# Side-chain replacements in a nanobody against a DUF4158 protein

The target was a DUF4158 domain-containing protein from the Bacillus cereus group.

Target sequence: MKHNLSTEDVSSVYTPTRSEMEWTSLKTKGTLQQLALLILLKTVQNLGFFTRISDIPPIIIKHIAQSAQLPIPIGVQPRYL

Starting nanobody, numbered sequentially rather than by an antibody scheme: QVQLVETGGGLVQAGGSLRLSCATSGFLSKVLLAGWYRQAPGKERELVASIFINGITNYADSVKGRFTISRDNAKNTISLEMNSLKPDDTAVYYCNIVPSSPSDDGNWGQGTQVTVSS

Predicted complex (target, then binder):
């Protein structure tokens, strides 16, 4: 994962497509599950390997949540996702 | 597209147990989320249990404490252990997945019927 990520870098790489948002919505129940799935999906697409959500910079998590119109998690311990 | 085949359904008395199996044609180790769903007559298909690639599980409130989802990546198998079955659990049960690549998405199978008699 890059150091010193910019807003443009995050947008160009981590924005979920409409198809991805619909697909993940159909397979999950509730916004927390959908967000966790989108985070995993977008990060594996960019990195080529799986990483823990707790290791993902908050700027990426916030971008994905905002792009998908999902609540931004506050107080959630990332290691449980 | 990944093929999904559900087995293990049947007729069981209330209070009984069943174990469902889902065989996948793809590599389960590359699957982000696996889930069991059910559809009773006249109702929409609902998510019953799910397991993420990191092992975190989620359950519908109606089955918490009674059902356990698991995955065996070596055997490409997703399982649902169902205990303390109730007539309200009667439905066709389906498995499905969310892969890391859309080309590996799973088709809905025919499902397996679970019937719980009083």
């Amino acid at each position: 994962m890059k150091h010193n990520l910019s807003t443009e870098d995050v947008s160009s790489v981590y924005t979920p497509t409409r198809s991805e948002m619909e697909w993940t919505s159909l397979k999950t129940k509730g916004t927390l599950q959908q967000l966790a799935l989108l985070i995993l999906l977008k990060t594996v697409q960019n990195l080529g390997f799986f990483t823990r959500i707790s290791d993902i910079p908050p700027i990426i998590i916030k971008h994905i949540a905002q792009s998908a119109q999902l609540p931004i998690p506050i107080g959630v311990q990332p290691r449980y996702l | 597209q990944v093929q999904l085949v559900e087995t293990g359904g049947g007729l069981v008395q209330a209070g009984g147990s069943l174990r469902l199996s889902c065989a996948t044609s793809g590599f389960l180790s590359k699957v982000l989320l696996a889930g069991w769903y059910r559809q009773a007559p006249g109702k929409e298909r609902e998510l019953v249990a799910s397991i993420f690639i990191n092992g975190i599980t989620n359950y519908a409130d109606s089955v918490k404490g009674r059902f356990t989802i698991s995955r065996d990546n070596a055997k490409n198998t997703i399982s649902l252990e169902m205990n303390s079955l109730k007539p309200d659990d009667t439905a066709v049960y389906y498995c499905n997945i969310v892969p890391s690549s859309p080309s590996d998405d799973g088709n809905w199978g025919q499902g397996t019927q679970v019937t719980v008699s009083s």

All structures and binding effects described here were predicted by computation, and none was measured.

## CDR3, CDR2 and the target's helical face

The first candidate carried P99G in CDR3, where the proline rested against target W23. Predicted binding was essentially unchanged, and the starting design remained the current lead. Glycine only grazed target L41, which suggested that the proline's contact with the tryptophan contributed little.

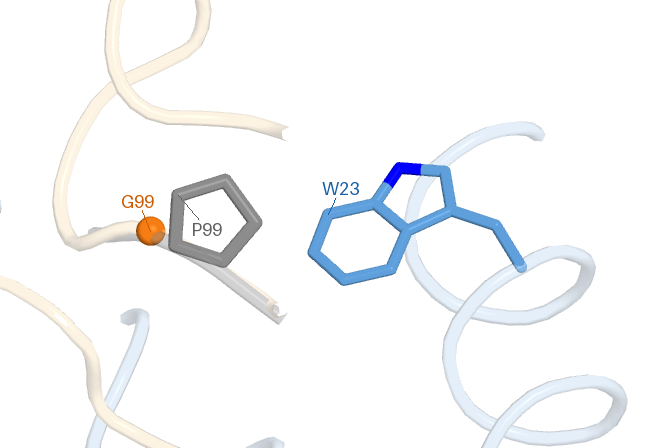
P99G beside target W23, with the old side chain in gray, the new one in orange and target residues in blue. Here and below, any dashes link polar atoms that lie close in one sampled model; only those that persist from model to model count as bonds in the text.

The next candidate combined F52M in CDR2 with V98S in CDR3. F52 lay against target Q33, A36, L37 and L40, and V98 against target W23, K27 and L37. The pair was predicted to strengthen binding and was carried forward.

Methionine kept the phenylalanine's partners, while serine retained only W23. The nanobody shifted, bringing its L32 and L33 onto target W23, and the hydrogen bond from its Y37 moved from the backbone of target K27 to the side chain. Binder L47 lost target T28, and binder I56 lost target Y80. A flexible residue at 52 and a smaller one at 98 may have let the surfaces settle together differently, although neither replacement was tested alone here.

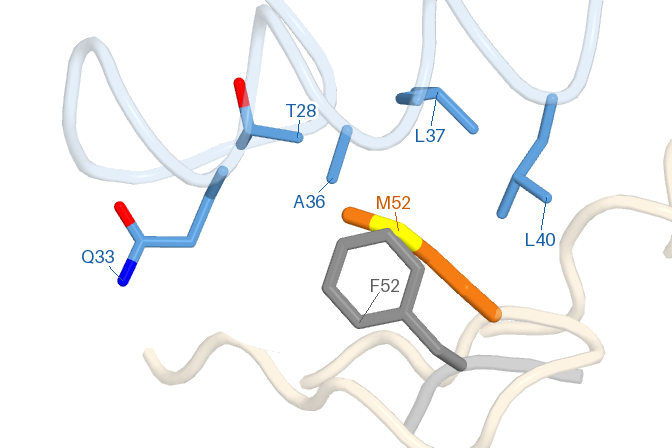
F52M with target T28, Q33, A36, L37 and L40.

D105W replaced a CDR3 aspartate that lay against target W23, hydrogen-bonded to it and formed a salt bridge with target K27. This candidate was expected to be a much weaker binder, and it could not be placed reliably on the target. A carboxylate can both accept a hydrogen bond from an indole and pair with a lysine. Tryptophan offers neither interaction and is far bulkier, which probably accounted for the loss.

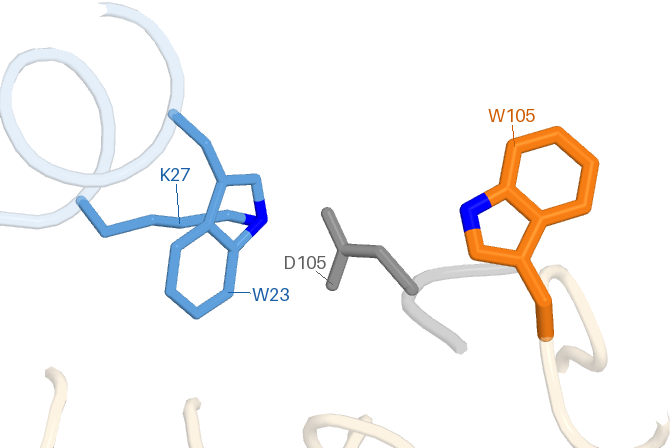
D105W overlaid on the earlier design's pose, with target W23 and K27.

K30Y in CDR1 and S101V in CDR3 altered residues that only brushed target F50 and L41, respectively. The calculation strongly disfavored the combination and gave no dependable binding orientation. Such marginal contacts did not explain so large an effect, and either replacement could have been responsible.

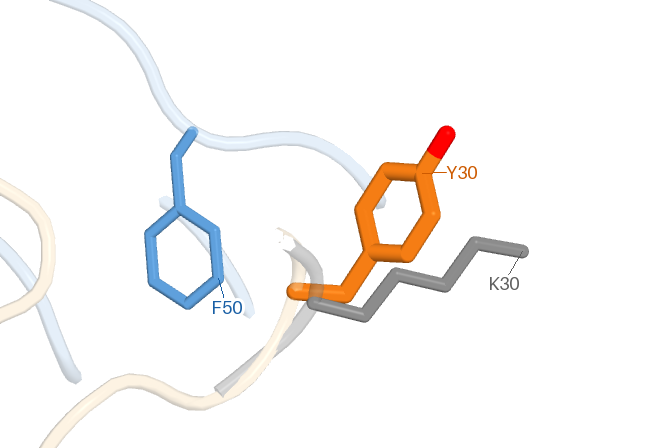
K30Y near target F50, superimposed on the earlier design's pose.

## CDR2 at the target's T28–G30 loop and C-terminal end

N58D introduced a negative charge where the asparagine contacted target T28, K29 and Q33 and hydrogen-bonded to the K29 backbone. The candidate was predicted to bind more tightly and became the current lead. Aspartate preserved those interactions and added a hydrogen bond to the backbone of target G30. Binder L47 also regained target T28, while binder I56 lost target L81. A short carboxylate is well suited to the backbone NH groups of a loop, and the nearby target lysines may have further favored its charge.

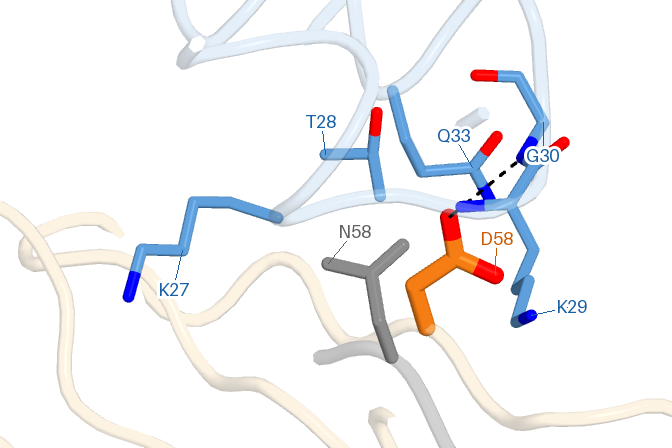
N58D with target K27, T28, K29, G30 and Q33.

D58Q then exchanged that loop-bound aspartate for a longer, neutral amide. The replacement was predicted to weaken binding and was not kept. Glutamine hydrogen-bonded to the backbone of target K27 and K29 and still touched T28, but no longer engaged G30 or Q33. Elsewhere, binder L47 lost target T28 and binder S50 lost a hydrogen bond to the target K27 backbone, though binder I53 reached target L40. Since both amides fared worse than aspartate, the loop appeared to prefer a compact, charged acceptor.

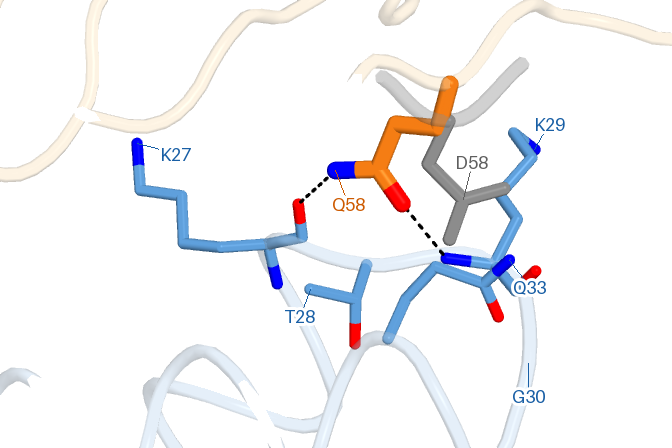
D58Q alongside target residues K27 to G30 and Q33.

I56G removed a CDR2 side chain that, in the current lead, leaned on target R79. The result was expected to be a weaker binder, so isoleucine stayed. Glycine made only a glancing contact with target Y80. Lost packing was a plausible cause, as was greater flexibility in the CDR2 backbone.

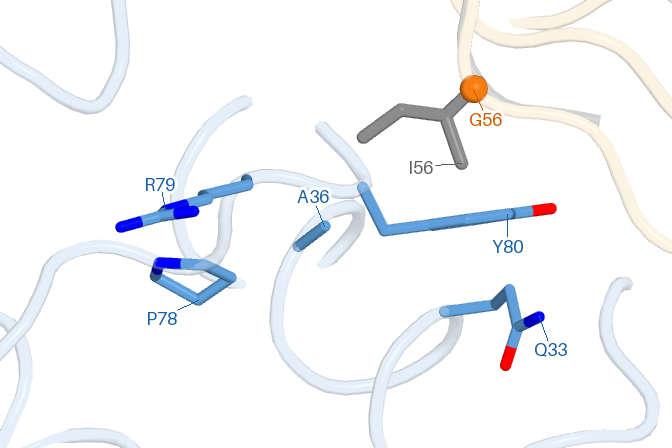
I56G with target Q33, A36, P78, R79 and Y80.

## Target W23 and the neighboring loop

P102W put a large aromatic residue in place of a CDR3 proline that touched target W23. The calculation showed no clear preference, and the current lead was retained. Tryptophan kept the W23 contact and extended to target S19 and E20. Covering these polar residues with a largely nonpolar ring may have offered little net benefit.

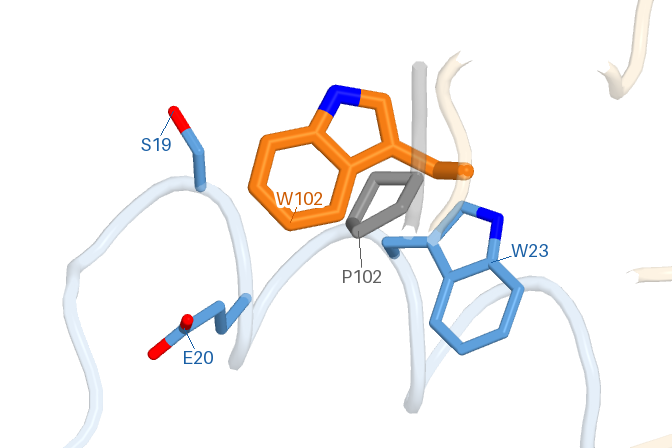
P102W with target S19, E20 and W23.

D58N and S98V together restored two starting residues. D58 held the backbone of target K29 and G30 and contacted T28 and Q33, while S98 lay against target W23. This candidate was predicted to bind far more weakly and was set aside.

Valine again reached target W23, K27 and L37, but the nanobody moved and asparagine was left touching only target Q33. Binder L32 and L33 came off target W23, and L33 also left target K27. New contacts from binder Y37, S50 and I56 evidently did not compensate. Because M52 was still present, methionine alone seemed insufficient to hold the shifted arrangement. The loss also exceeded the earlier gain from N58D, suggesting that the smaller residue at 98 mattered too.

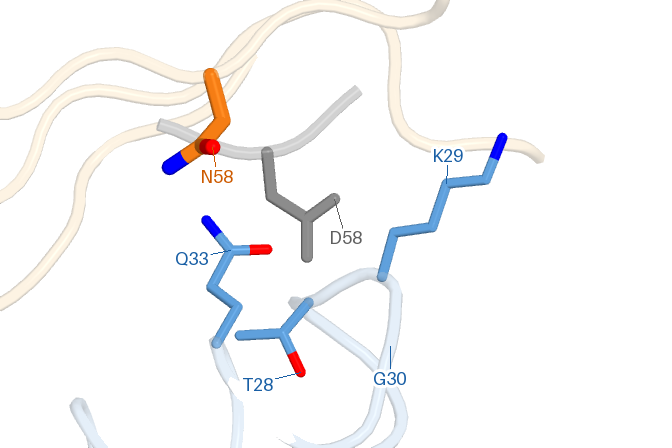
D58N with target T28, K29, G30 and Q33.

## The hydrophobic surface from target L37 to F50

K30L and I53L changed two binder residues beside target F50, which K30 skimmed and I53 packed against. The pair was predicted to weaken binding greatly, and no reliable complex emerged. The contacts offered no clear explanation. Both candidates that replaced K30 had fared badly, hinting at a role for the lysine, but each carried a second change, and the branching of I53 could also have mattered.

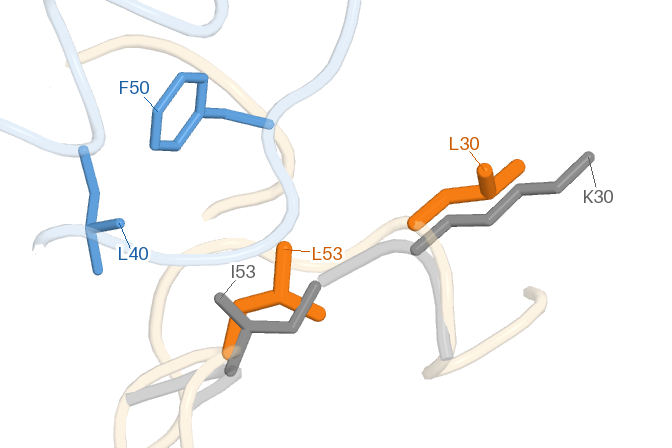
Binder replacements I53L and K30L with target L40 and F50.

L32K was combined with P99F. Binder L32 sat among target W23, L37, L40, L41 and F50, whereas P99 now scarcely reached F50. The candidate was strongly disfavored by the calculation, which left its position on the target uncertain. Burying a lysine in such nonpolar surroundings was the likeliest cause, although the bulky phenylalanine could not be excluded.

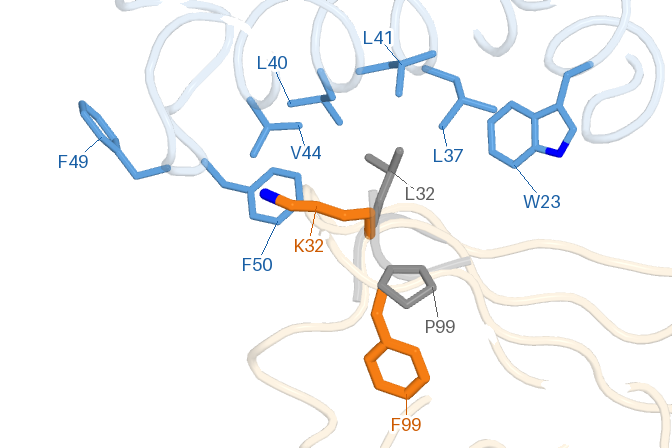
L32K and P99F laid onto the earlier design's pose, with target residues including W23, L37, L40, L41 and F50.

I53E and I56E placed glutamates where binder isoleucines contacted target F50 and R79, respectively. A much weaker binder was expected, with no trustworthy bound structure. Glutamate could in principle pair with R79, but any such benefit was presumably outweighed by lost hydrophobic packing or by the cost of a charge next to F50.

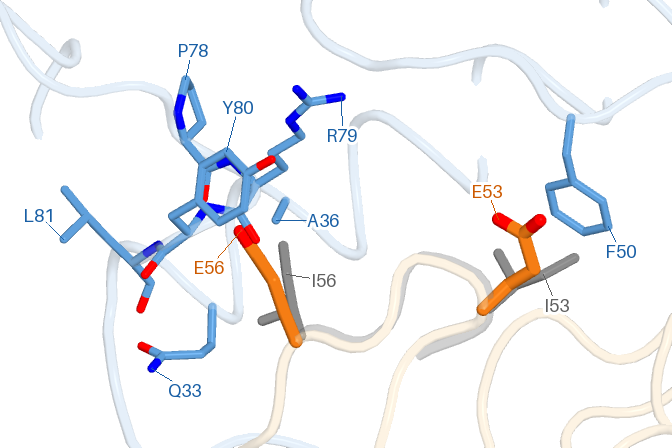
Binder I56E and I53E overlaid on the earlier design's pose, with target Q33, A36, F50 and P78 to L81.

M52L substituted a branched side chain for the methionine spanning target Q33, A36, L37 and L40. The candidate was predicted to bind about as tightly as the current lead, which kept methionine. Leucine contacted only A36 and L37. Binder L32 also lost target W23, and binder S50 lost its hydrogen bond to the target K27 backbone. Position 52 thus appeared to tolerate some variation in hydrophobic shape.

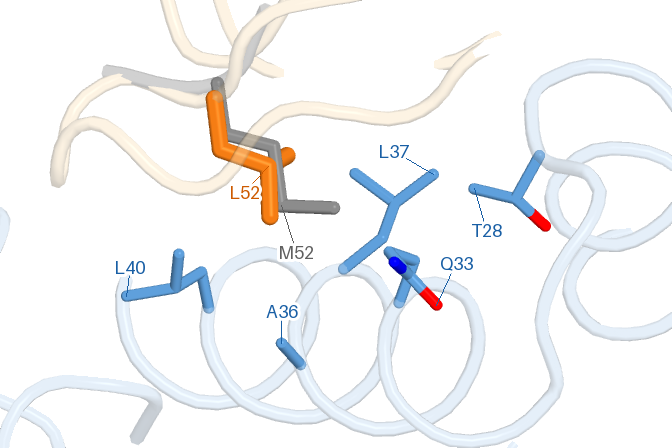
M52L with target T28, Q33, A36, L37 and L40.

## Target K27 and the edges of the interface

S50E lengthened and charged the CDR2 residue that hydrogen-bonded to the backbone of target K27. It was predicted to weaken binding sharply and was dropped. Glutamate lay against K27 without forming a salt bridge, and binder L47 lost target T28 and K29. The serine's hydrogen bond had disappeared with M52L at no evident cost, so crowding or a poorly satisfied charge was the more likely explanation.

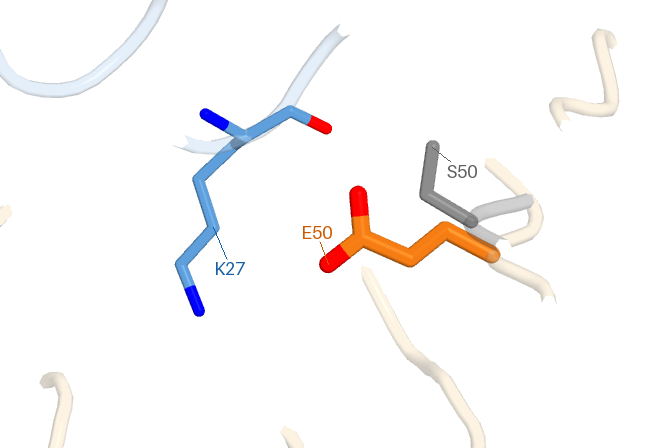
S50E beside target K27.

N54F in CDR2 was paired with P102I in CDR3. N54 had only faint contact with target L40 and target I53, and P102 rested on target W23. This candidate was expected to be a stronger binder and became the current lead.

Phenylalanine packed against target L40, F50, T51 and R52, while isoleucine covered target S19, E20, W23 and L41. Binder S50 again lost its hydrogen bond. Both new residues plausibly extended coverage of the hydrophobic surface, and isoleucine reached L41, which tryptophan at 102 had not. The gain could not, however, be assigned to either replacement alone.

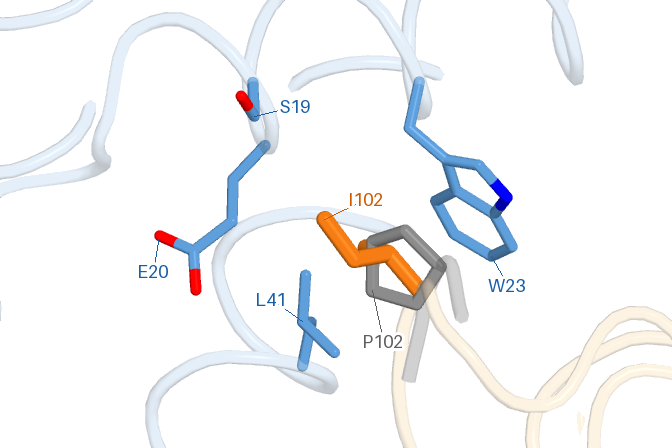
P102I with target S19, E20, W23 and L41.

L33F and N96Q enlarged a CDR1 leucine that contacted target K27 and L37 and a CDR3 asparagine that just reached K27. Predicted binding hardly changed, and neither replacement was adopted. Phenylalanine kept the same partners, glutamine hydrogen-bonded to K27, and binder I53 gained target L40. The new bond may have added little because binder Y37 and D105 already engaged that lysine, though opposing effects of the two replacements were also possible.

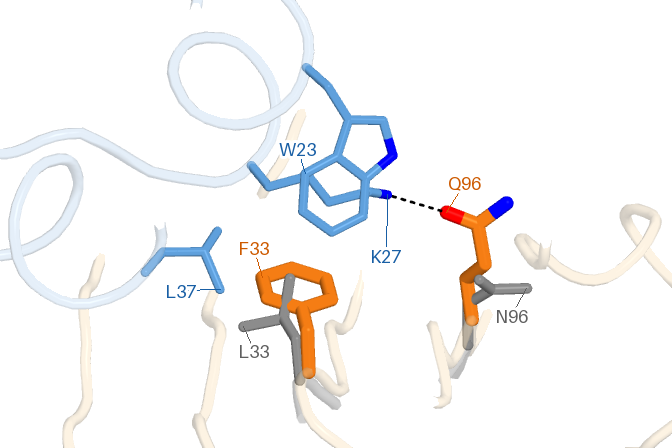
L33F and N96Q with target W23, K27 and L37.

## The interface as a whole

The best design carried F52M, N54F, N58D, V98S and P102I. It was predicted to bind far more tightly than the starting nanobody, and its interface was modelled with confidence.

Final sequence: QVQLVETGGGLVQAGGSLRLSCATSGFLSKVLLAGWYRQAPGKERELVASIMIFGITDYADSVKGRFTISRDNAKNTISLEMNSLKPDDTAVYYCNISPSSISDDGNWGQGTQVTVSS

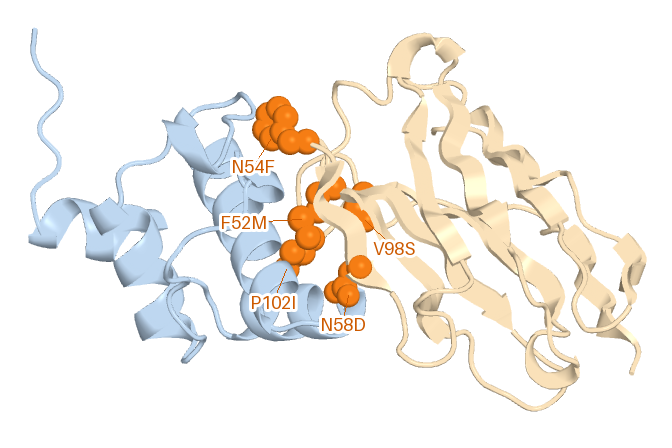
The final complex, with the target in pale blue, the binder in pale orange and side chains that differ from the start as orange spheres.

The predictions favored nonpolar coverage of target W23, L37, L40, L41 and F50. Binder L32 lay at the center, supported by hydrophobic residues at 33, 52 and 53, and the F54 and I102 pair widened the covered area. Methionine and leucine served about equally at 52, isoleucine was preferred to glycine at 56, and a small serine at 98 accompanied the favored orientation.

Around that surface, the predictions favored short, well-placed acidic residues: aspartate at 58 for the backbone of target K29 and G30, and aspartate at 105 for target W23 and K27. Framework residues Y37 and L47 completed the contacts with K27 and the adjoining loop.

The calculations argued against an amide at 58, tryptophan at 105 and glutamate at 50. On the less certain evidence of paired replacements, they also argued against charges at 32, 53 and 56 and against replacing binder K30. Extra bulk or an added hydrogen bond did not by itself improve predicted binding, which appeared to depend on matching each side chain's size and polarity to the target surface it faced.